# Mutating a nanobody against SdhE

The target is the FAD assembly factor SdhE from an unclassified Sandarakinorhabdus.

Target sequence: MSHDHRLRRLNFRAWHRGTKEADLLIGGFATRYAAGWNDAELRWFEAILDEQDVDVMGWAFGTIAVPPAFQGPLMDDLKKLDYVAVAMR

Starting nanobody, numbered sequentially rather than by an antibody scheme: QVQLVESGGGLVQAGGSLRLSCTASGRTSGVRIMAWFRQAPGKERDRVSAIDVNSGKTWYHDSVKGRFTISRDNAKNTVYLQMNSLKPEDTAVYYCAAFVFPGGNILHFDLYWGQGTQVTVSS

In silico complex, binder last:
């Protein structure tokens, strides 16, 4: 799968979570950050997309603990919520 | 709905301090996360700090860690941002934000903004 095809697929998945709020948070994050990601970062985000939205949003807001497997700089970016401000204008 | 009123902005010399306040009013029972964002001219609005008003757990952007402290007074529905060792790059409009989870459901949230308060740090 080409890098461009992989990015298109992950953006589609990120924006089609099934609620407005999850789409904006998860889709907005991908829109803001994904173009600069290397292969490991893409794998991290693809794994995030396989998780339940209630867990991902809890991690982003800080209401539930982040599993060690997902901790790191990209989780720190998810917690910045700077993409939510833009998407929810 | 929630109304947010910020105060405490102003002009300060580099190395100085300011304390921002944000008071929430209205239907505040569902407010879970209160946050400070800032927006410099031509930049996106970035989250600077946040606090879970139930647990007291805090978060800080790396650029402000060790210089800024967020705190809460739940009796007053107020959060504060103590900003020390201010730098010219901290110059921005600072916005208070509240994330509300109706019925405690994190899959559905509302986001409310204050009008912002200007912070200007001169060299």
């Amino acid at each position: 799968m080409s890098h461009d095809h992989r990015l298109r697929r992950l953006n589609f998945r990120a924006w089609h979570r099934g609620t407005k709020e999850a789409d904006l948070l998860i889709g907005g994050f991908a829109t803001r950050y994904a173009a600069g990601w290397n292969d490991a970062e893409l794998r991290w985000f693809e794994a995030i997309l396989d998780e339940q939205d209630v867990d991902v949003m809890g991690w982003a807001f800080g209401t539930i603990a982040v599993p060690p497997a997902f901790q790191g700089p990209l989780m720190d970016d998810l917690k910045k919520l700077d993409y939510v401000a833009v998407a929810m204008r | 709905q929630v109304q947010l009123v910020e105060s405490g902005g102003g002009l300060v010399q580099a190395g100085g301090s300011l304390r921002l306040s944000c008071t929430a009013s209205g239907r505040t029972s569902g407010v879970r996360i209160m946050a400070w964002f800032r927006q410099a001219p031509g930049k996106e609005r970035d989250r600077v700090s946040a606090i879970d008003v139930n647990s007291g757990k805090t978060w800080y952007h790396d650029s402000v860690k060790g210089r800024f402290t967020i705190s809460r007074d739940n009796a007053k529905n107020t959060v504060y941002l103590q900003m020390n060792s201010l730098k010219p790059e901290d110059t921005a409009v600072y916005y208070c934000a509240a994330f509300v989870f109706p019925g405690g459901n994190i899959l559905h949230f509302d986001l409310y903004w204050g009008q912002g308060t200007q912070v200007t740090v001169s060299s």

All structures and outcomes here come from comparing computer predictions of the complex, and none is measured.

## 1. F101Y+L107S+F109W

In the binder's CDR3, Phe101 rests on target Phe61, Leu107 on target Asp53 and Val54, and Phe109 on target Glu21, Met57, Phe61, Val84 and Met88. Against the starting design, this mutant loses heavily on predicted affinity. It has no reliable docked position, so the contacts cannot show which mutation is responsible.

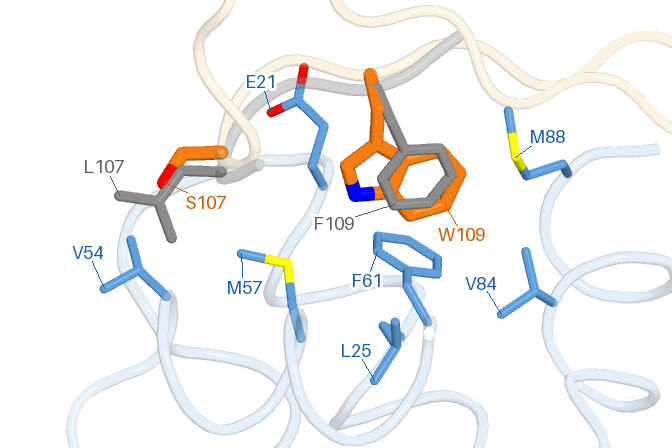
F109W and L107S near target Glu21, Val54, Met57 and Phe61, with old side chains gray, new ones orange and target residues blue. Here and below, any dashes link polar atoms that lie close in one sampled model; only those that persist from model to model count as bonds in the text.

## 2. F99Y+I106L+F109L

Binder Phe109 changes along with two CDR3 neighbors: Phe99, which touches target Phe61 and Leu81, and Ile106, which touches target Val54, Met57 and Phe61. The resulting binder is predicted to stick far worse than the starting design. Its placement is uncertain, possibly because so much of the packing around target Phe61 changes at once.

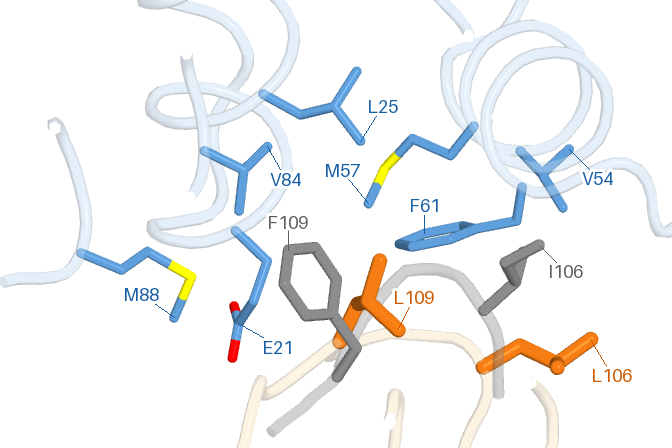
I106L and F109L, overlaid on the earlier design's pose, with target Val54, Met57, Phe61 and Met88.

## 3. K57R

Binder Lys57, in CDR2, only grazes target Gly62. K57R is a predicted improvement for binding and is carried forward. The arginine lies against target Ala65, while binder Ile33 gains contact with target Thr63, and binder Phe37 with target Ala85. Arginine keeps the charge, and its longer reach and flat guanidinium group may suit this target loop better.

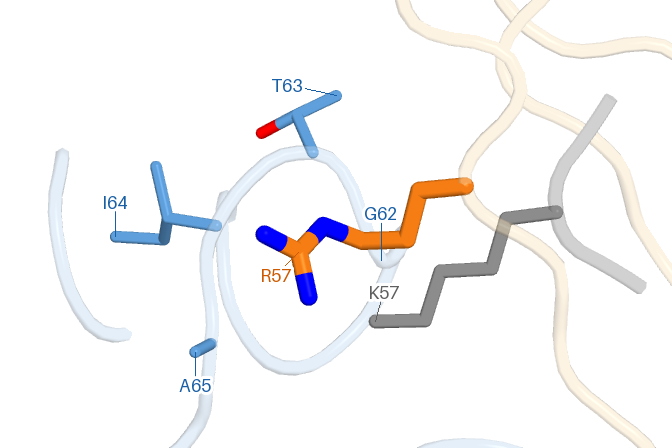
K57R beside target Gly62, Thr63, Ile64 and Ala65.

## 4. I106L+L107T

Binder Ile106 and Leu107 together cover target Asp53, Val54, Met57 and Phe61. With both mutated, modelled binding is reduced, and the K57R design stays. Binder Thr107 keeps the old contacts, adds target Met57 and makes a backbone hydrogen bond to target Thr19. Binder Leu106, however, holds only target Val54, which may be where the loss arises.

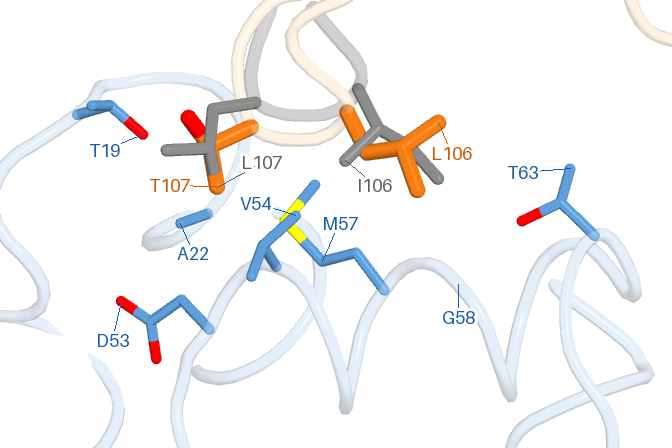
L107T and I106L with target Thr19, Asp53, Val54 and Met57.

## 5. I106L

Here binder Ile106, seated on target Val54, Met57 and Phe61, changes alone. Against the best design so far, I106L loses on computed affinity. Leucine again gives up target Met57 and Phe61. The two side chains are isomers, so shape is the likely cause: branching at the beta carbon seems to fit this helix surface better.

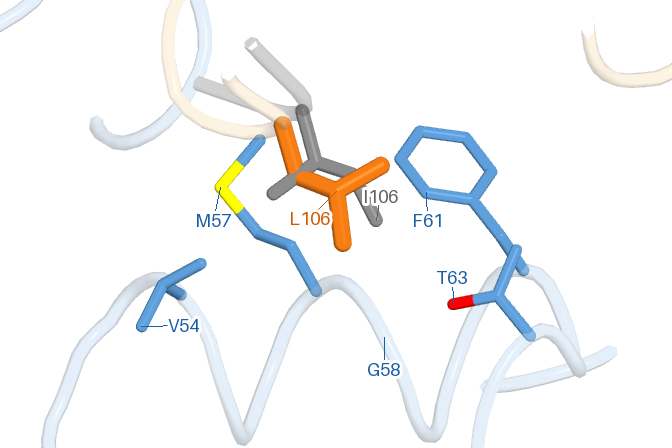
I106L facing target Val54, Met57 and Phe61.

## 6. I33L+F109Y

Binder Ile33, in CDR1, touches target Phe61 and Thr63, while binder Phe109 occupies its largely hydrophobic patch. The double mutant is expected to stick far worse than the best design so far. Binder Leu33 loses target Thr63, and binder Tyr109 loses target Val84 and Met88. Thinner packing at either site could contribute.

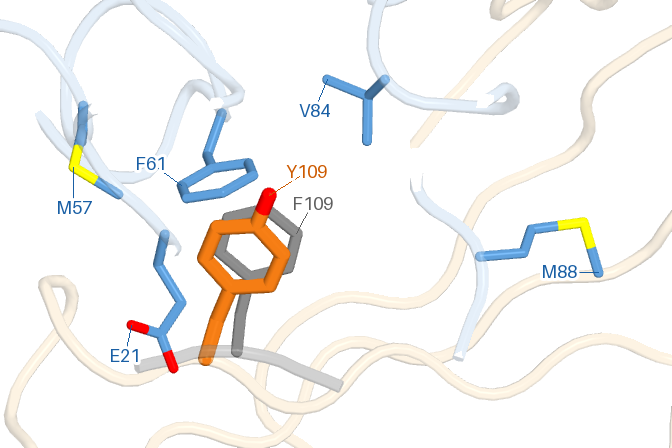
F109Y among target Glu21, Met57, Phe61, Val84 and Met88.

## 7. I33R

Arginine replaces binder Ile33, the neighbor of target Phe61 and Thr63. In the prediction, I33R is a large setback for binding. No dependable complex emerges, perhaps because a long, charged side chain is hard to accommodate where a compact, nonpolar one sits.

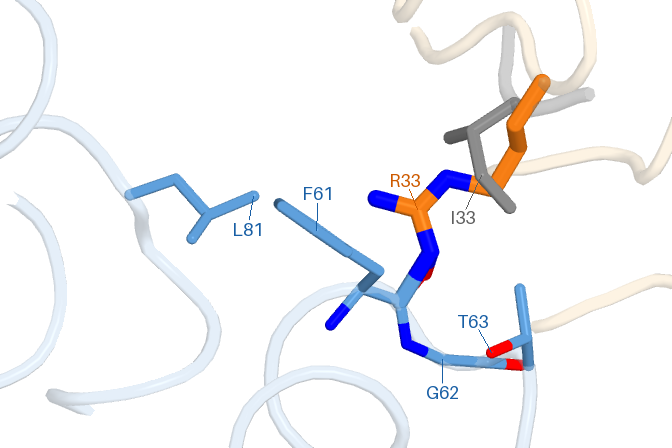
I33R near target Phe61, Gly62, Thr63 and Leu81.

## 8. R57I+F109Y

Binder Arg57 leans on target Ala65, and binder Phe109 reaches from target Glu21 across to Met88. With R57I+F109Y applied, predicted binding is reduced. Binder Ile57 merely brushes target Gly62, and the tyrosine again misses target Val84 and Met88. This mutant cannot separate the two effects.

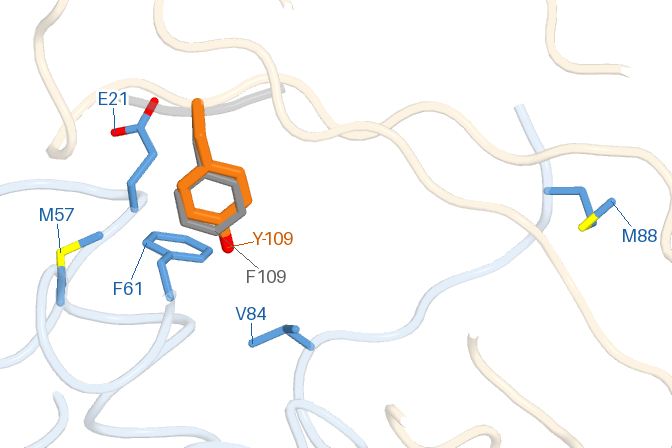
F109Y with target Glu21, Met57, Phe61, Val84 and Met88.

## 9. W59Y+F109S+L111G

Three binder side chains shrink: Phe109 in its hydrophobic patch, CDR2's Trp59 on target Lys79, and CDR3's Leu111 on target Met88. Against the best design so far, the mutant loses badly on predicted affinity. It cannot be placed with confidence, plausibly because serine and glycine remove much of the nonpolar surface that meets target Met88.

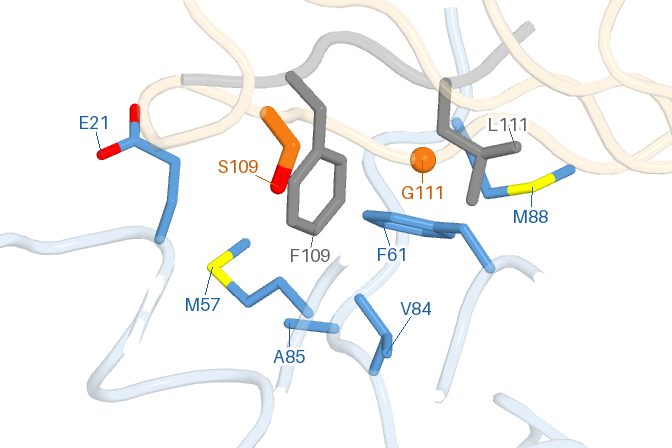
F109S and L111G near target Phe61, Val84, Ala85 and Met88.

## 10. F109Y

This mutation only adds a hydroxyl to binder Phe109, which contacts target Glu21, Met57, Phe61, Val84 and Met88. The binder bearing it is predicted to stick worse than the best design so far. Contact with target Val84 and Met88 disappears, suggesting that this nonpolar corner accepts a hydroxyl poorly. The drop is smaller than in mutant 6, so I33L probably adds its own penalty there.

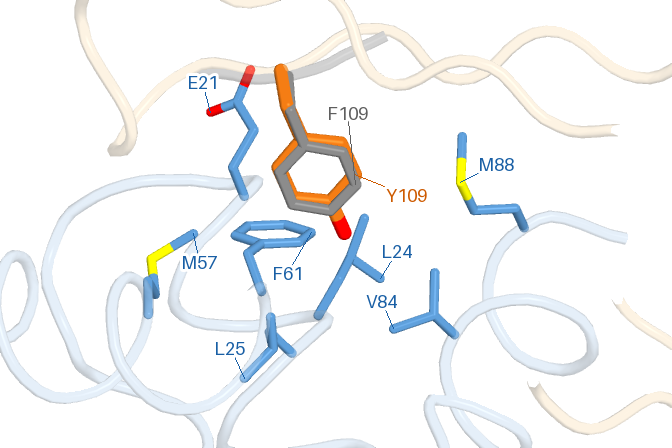
F109Y surrounded by target Glu21, Leu24, Leu25, Met57, Phe61, Val84 and Met88.

## 11. N105D+L107T

In CDR3, binder Asn105 has no lasting contact with the target, and binder Leu107 touches target Asp53 and Val54. The pair is a computed improvement for binding and joins K57R. As in mutant 4, binder Thr107 adds a backbone hydrogen bond to target Thr19 and packing on target Met57, now with binder Ile106 intact. Binder Trp113 also reaches target Arg89. The threonine's contacts are a plausible explanation, but binder Asp105, despite having no steady partner, could help indirectly.

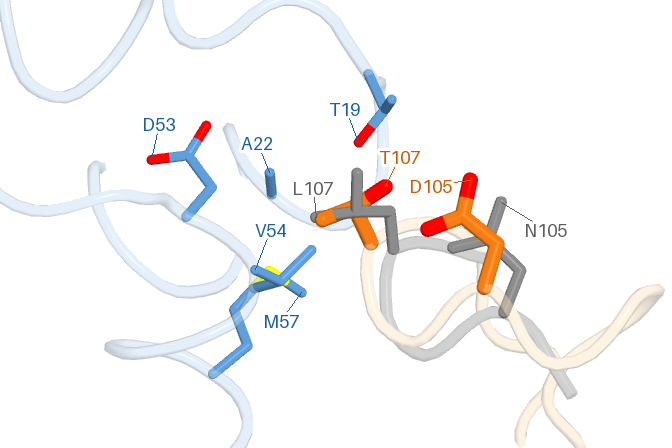
L107T and N105D with target Thr19, Asp53, Val54 and Met57.

## 12. I106L

Binder Ile106, on target Val54, Met57 and Phe61, now changes within the updated loop. With I106L applied, binding is expected to be reduced. Leucine only skims those residues, which supports the idea that this site selects for isoleucine's shape in either version of the loop.

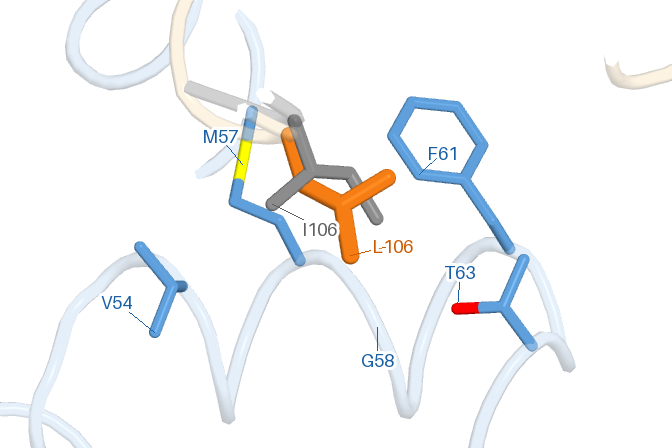
I106L beside target Val54, Met57, Gly58, Phe61 and Thr63.

## 13. V53T+V100I+D110R

Binder Val53 in CDR2 and Val100 in CDR3 make no consistent target contact, while binder Asp110 sits near target Glu21, another negative charge. Against the best design so far, this mutant wins on predicted affinity, and all three mutations are kept. None of the new side chains steadily touches the target, though binder Phe101 gains target Thr63 and binder Thr107 loses target Asp53. Relief of charge repulsion is a reasonable explanation, but D110R is not tested alone.

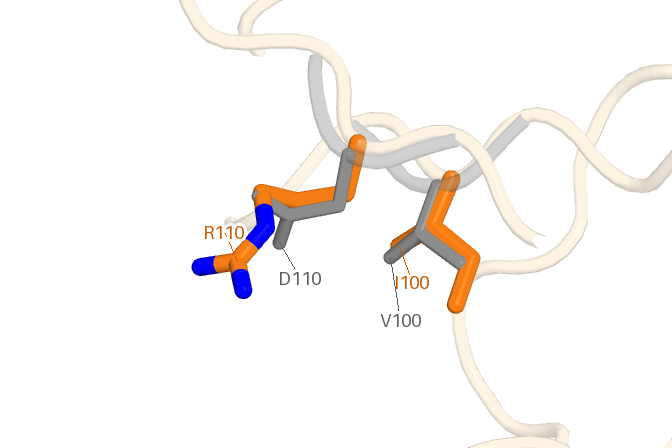
D110R and V100I, with no target residue near enough to draw.

## 14. R57W

In the current design, binder Arg57 hydrogen bonds to the backbone of target Gly62. The binder bearing R57W is modelled as sticking far worse than the best design so far. Tryptophan hardly reaches that glycine, and binder Arg32 and Phe101 both lose target Thr63. A bulky, rigid ring probably cannot reproduce the bond made by flexible arginine.

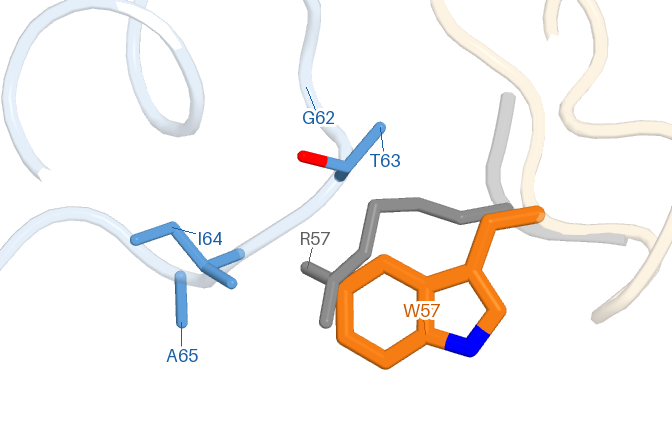
R57W next to target Gly62, Thr63, Ile64 and Ala65.

## 15. D52S+R57F

In CDR2, binder Asp52 lightly touches target Gly62 and Thr63, beside the hydrogen bond from binder Arg57. Together, these mutations are a major predicted setback for binding. No trustworthy pose results. Phenylalanine's side chain cannot donate that bond, which may matter, although D52S could also contribute.

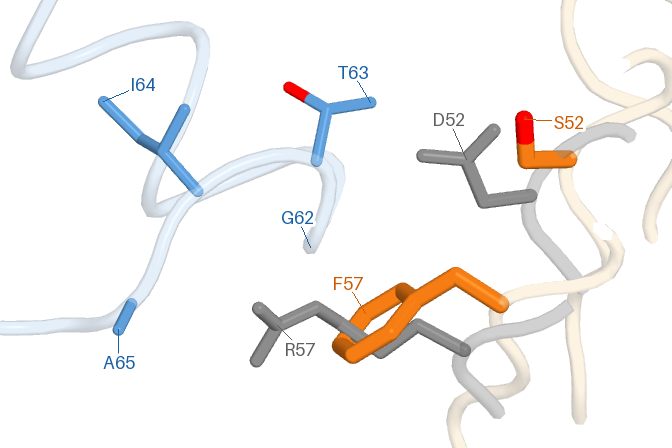
R57F and D52S by the target loop from Gly62 to Ala65.

## 16. F109M

Methionine replaces the ring of binder Phe109 amid target Glu21, Met57, Phe61, Val84 and Met88. With F109M applied, computed binding is sharply reduced. The binder's position becomes uncertain. Hydrophobicity alone seems insufficient here, and the patch probably needs a broad, flat ring.

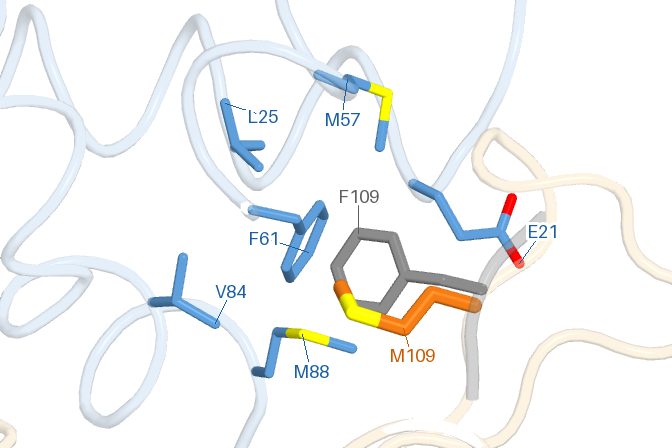
F109M among target Glu21, Met57, Phe61, Val84 and Met88.

## 17. D52E+T107K

Binder Asp52 skirts target Gly62 and Thr63, while binder Thr107 touches target Val54 and Met57 and has its backbone bond to target Thr19. Against the best design so far, this mutant loses greatly on predicted affinity. Either longer side chain might crowd the interface, but there is no reliable structure to check.

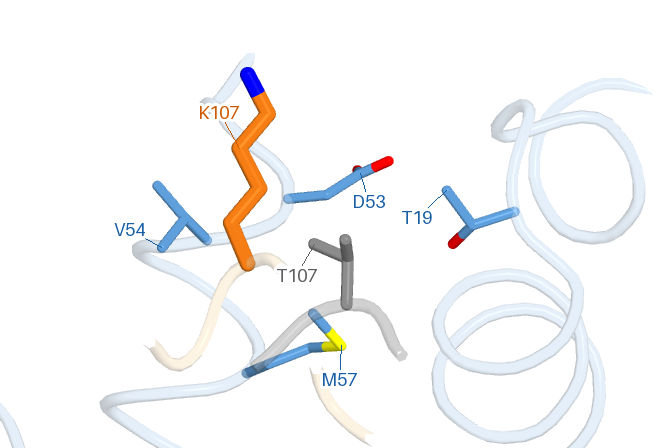
T107K near target Thr19, Asp53, Val54 and Met57.

## 18. F99Y

Binder Phe99 lies against target Phe61. The binder bearing F99Y is predicted to stick far worse than the best design so far. Tyrosine keeps that contact, but binder Arg45 loses target Ala85, binder Phe101 loses target Thr63, and binder Trp113 loses its hydrogen bond to the backbone of target Met88. The local contact does not explain the drop, though the hydroxyl may shift the whole binder.

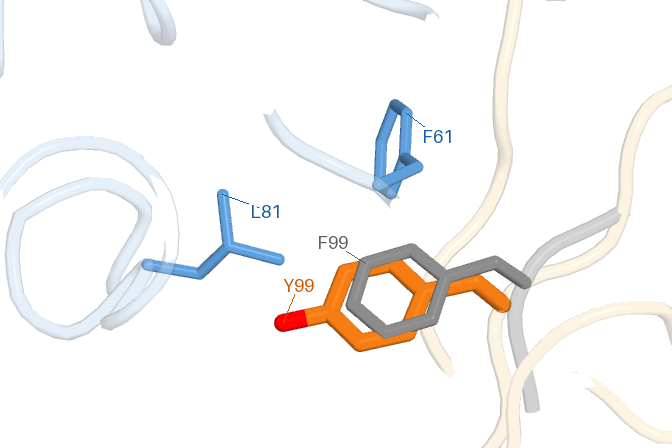
F99Y with target Phe61 and Leu81.

## What this target wants from a binder

The best design overall is mutant 13, which carries V53T+K57R+V100I+N105D+L107T+D110R. It has a confidently modelled interface and is predicted to bind far better than the start.

Final sequence: QVQLVESGGGLVQAGGSLRLSCTASGRTSGVRIMAWFRQAPGKERDRVSAIDTNSGRTWYHDSVKGRFTISRDNAKNTVYLQMNSLKPEDTAVYYCAAFIFPGGDITHFRLYWGQGTQVTVSS

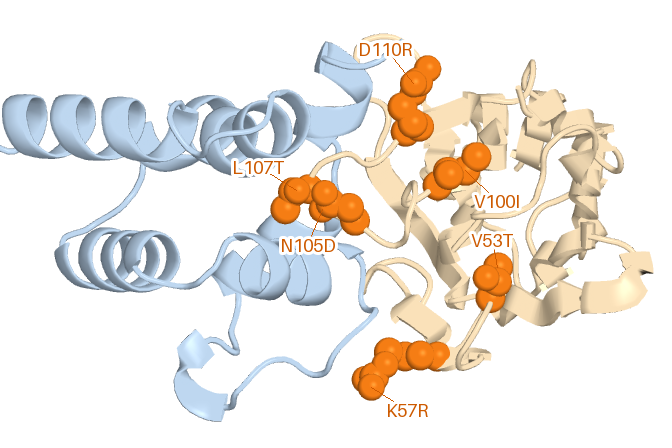
The final complex, with the target pale blue, the binder pale orange and side chains that differ from the start as orange spheres.

The predictions favor closely fitted nonpolar side chains around target Val54, Met57 and Phe61 and the adjoining Thr63, Val84 and Met88. On the binder, that means phenylalanine at 99 and 109 and isoleucine at 33 and 106. Binder framework residues Phe37, Arg45, Arg47 and Trp113 also contact the target between Lys79 and Arg89, but no mutant tests them.

Around that core, the predictions favor binder Arg57, which can hydrogen bond to the backbone of target Gly62. They also favor designs with binder Thr107 near target Thr19 and no acid at binder position 110 near target Glu21, though both gains come bundled with other mutations.

They disfavor hydroxyls on binder Phe99 or Phe109, methionine at 109, leucine at 106, arginine at 33 and tryptophan at 57. Even conservative swaps in the core cost predicted affinity, while the gains come from changes around it.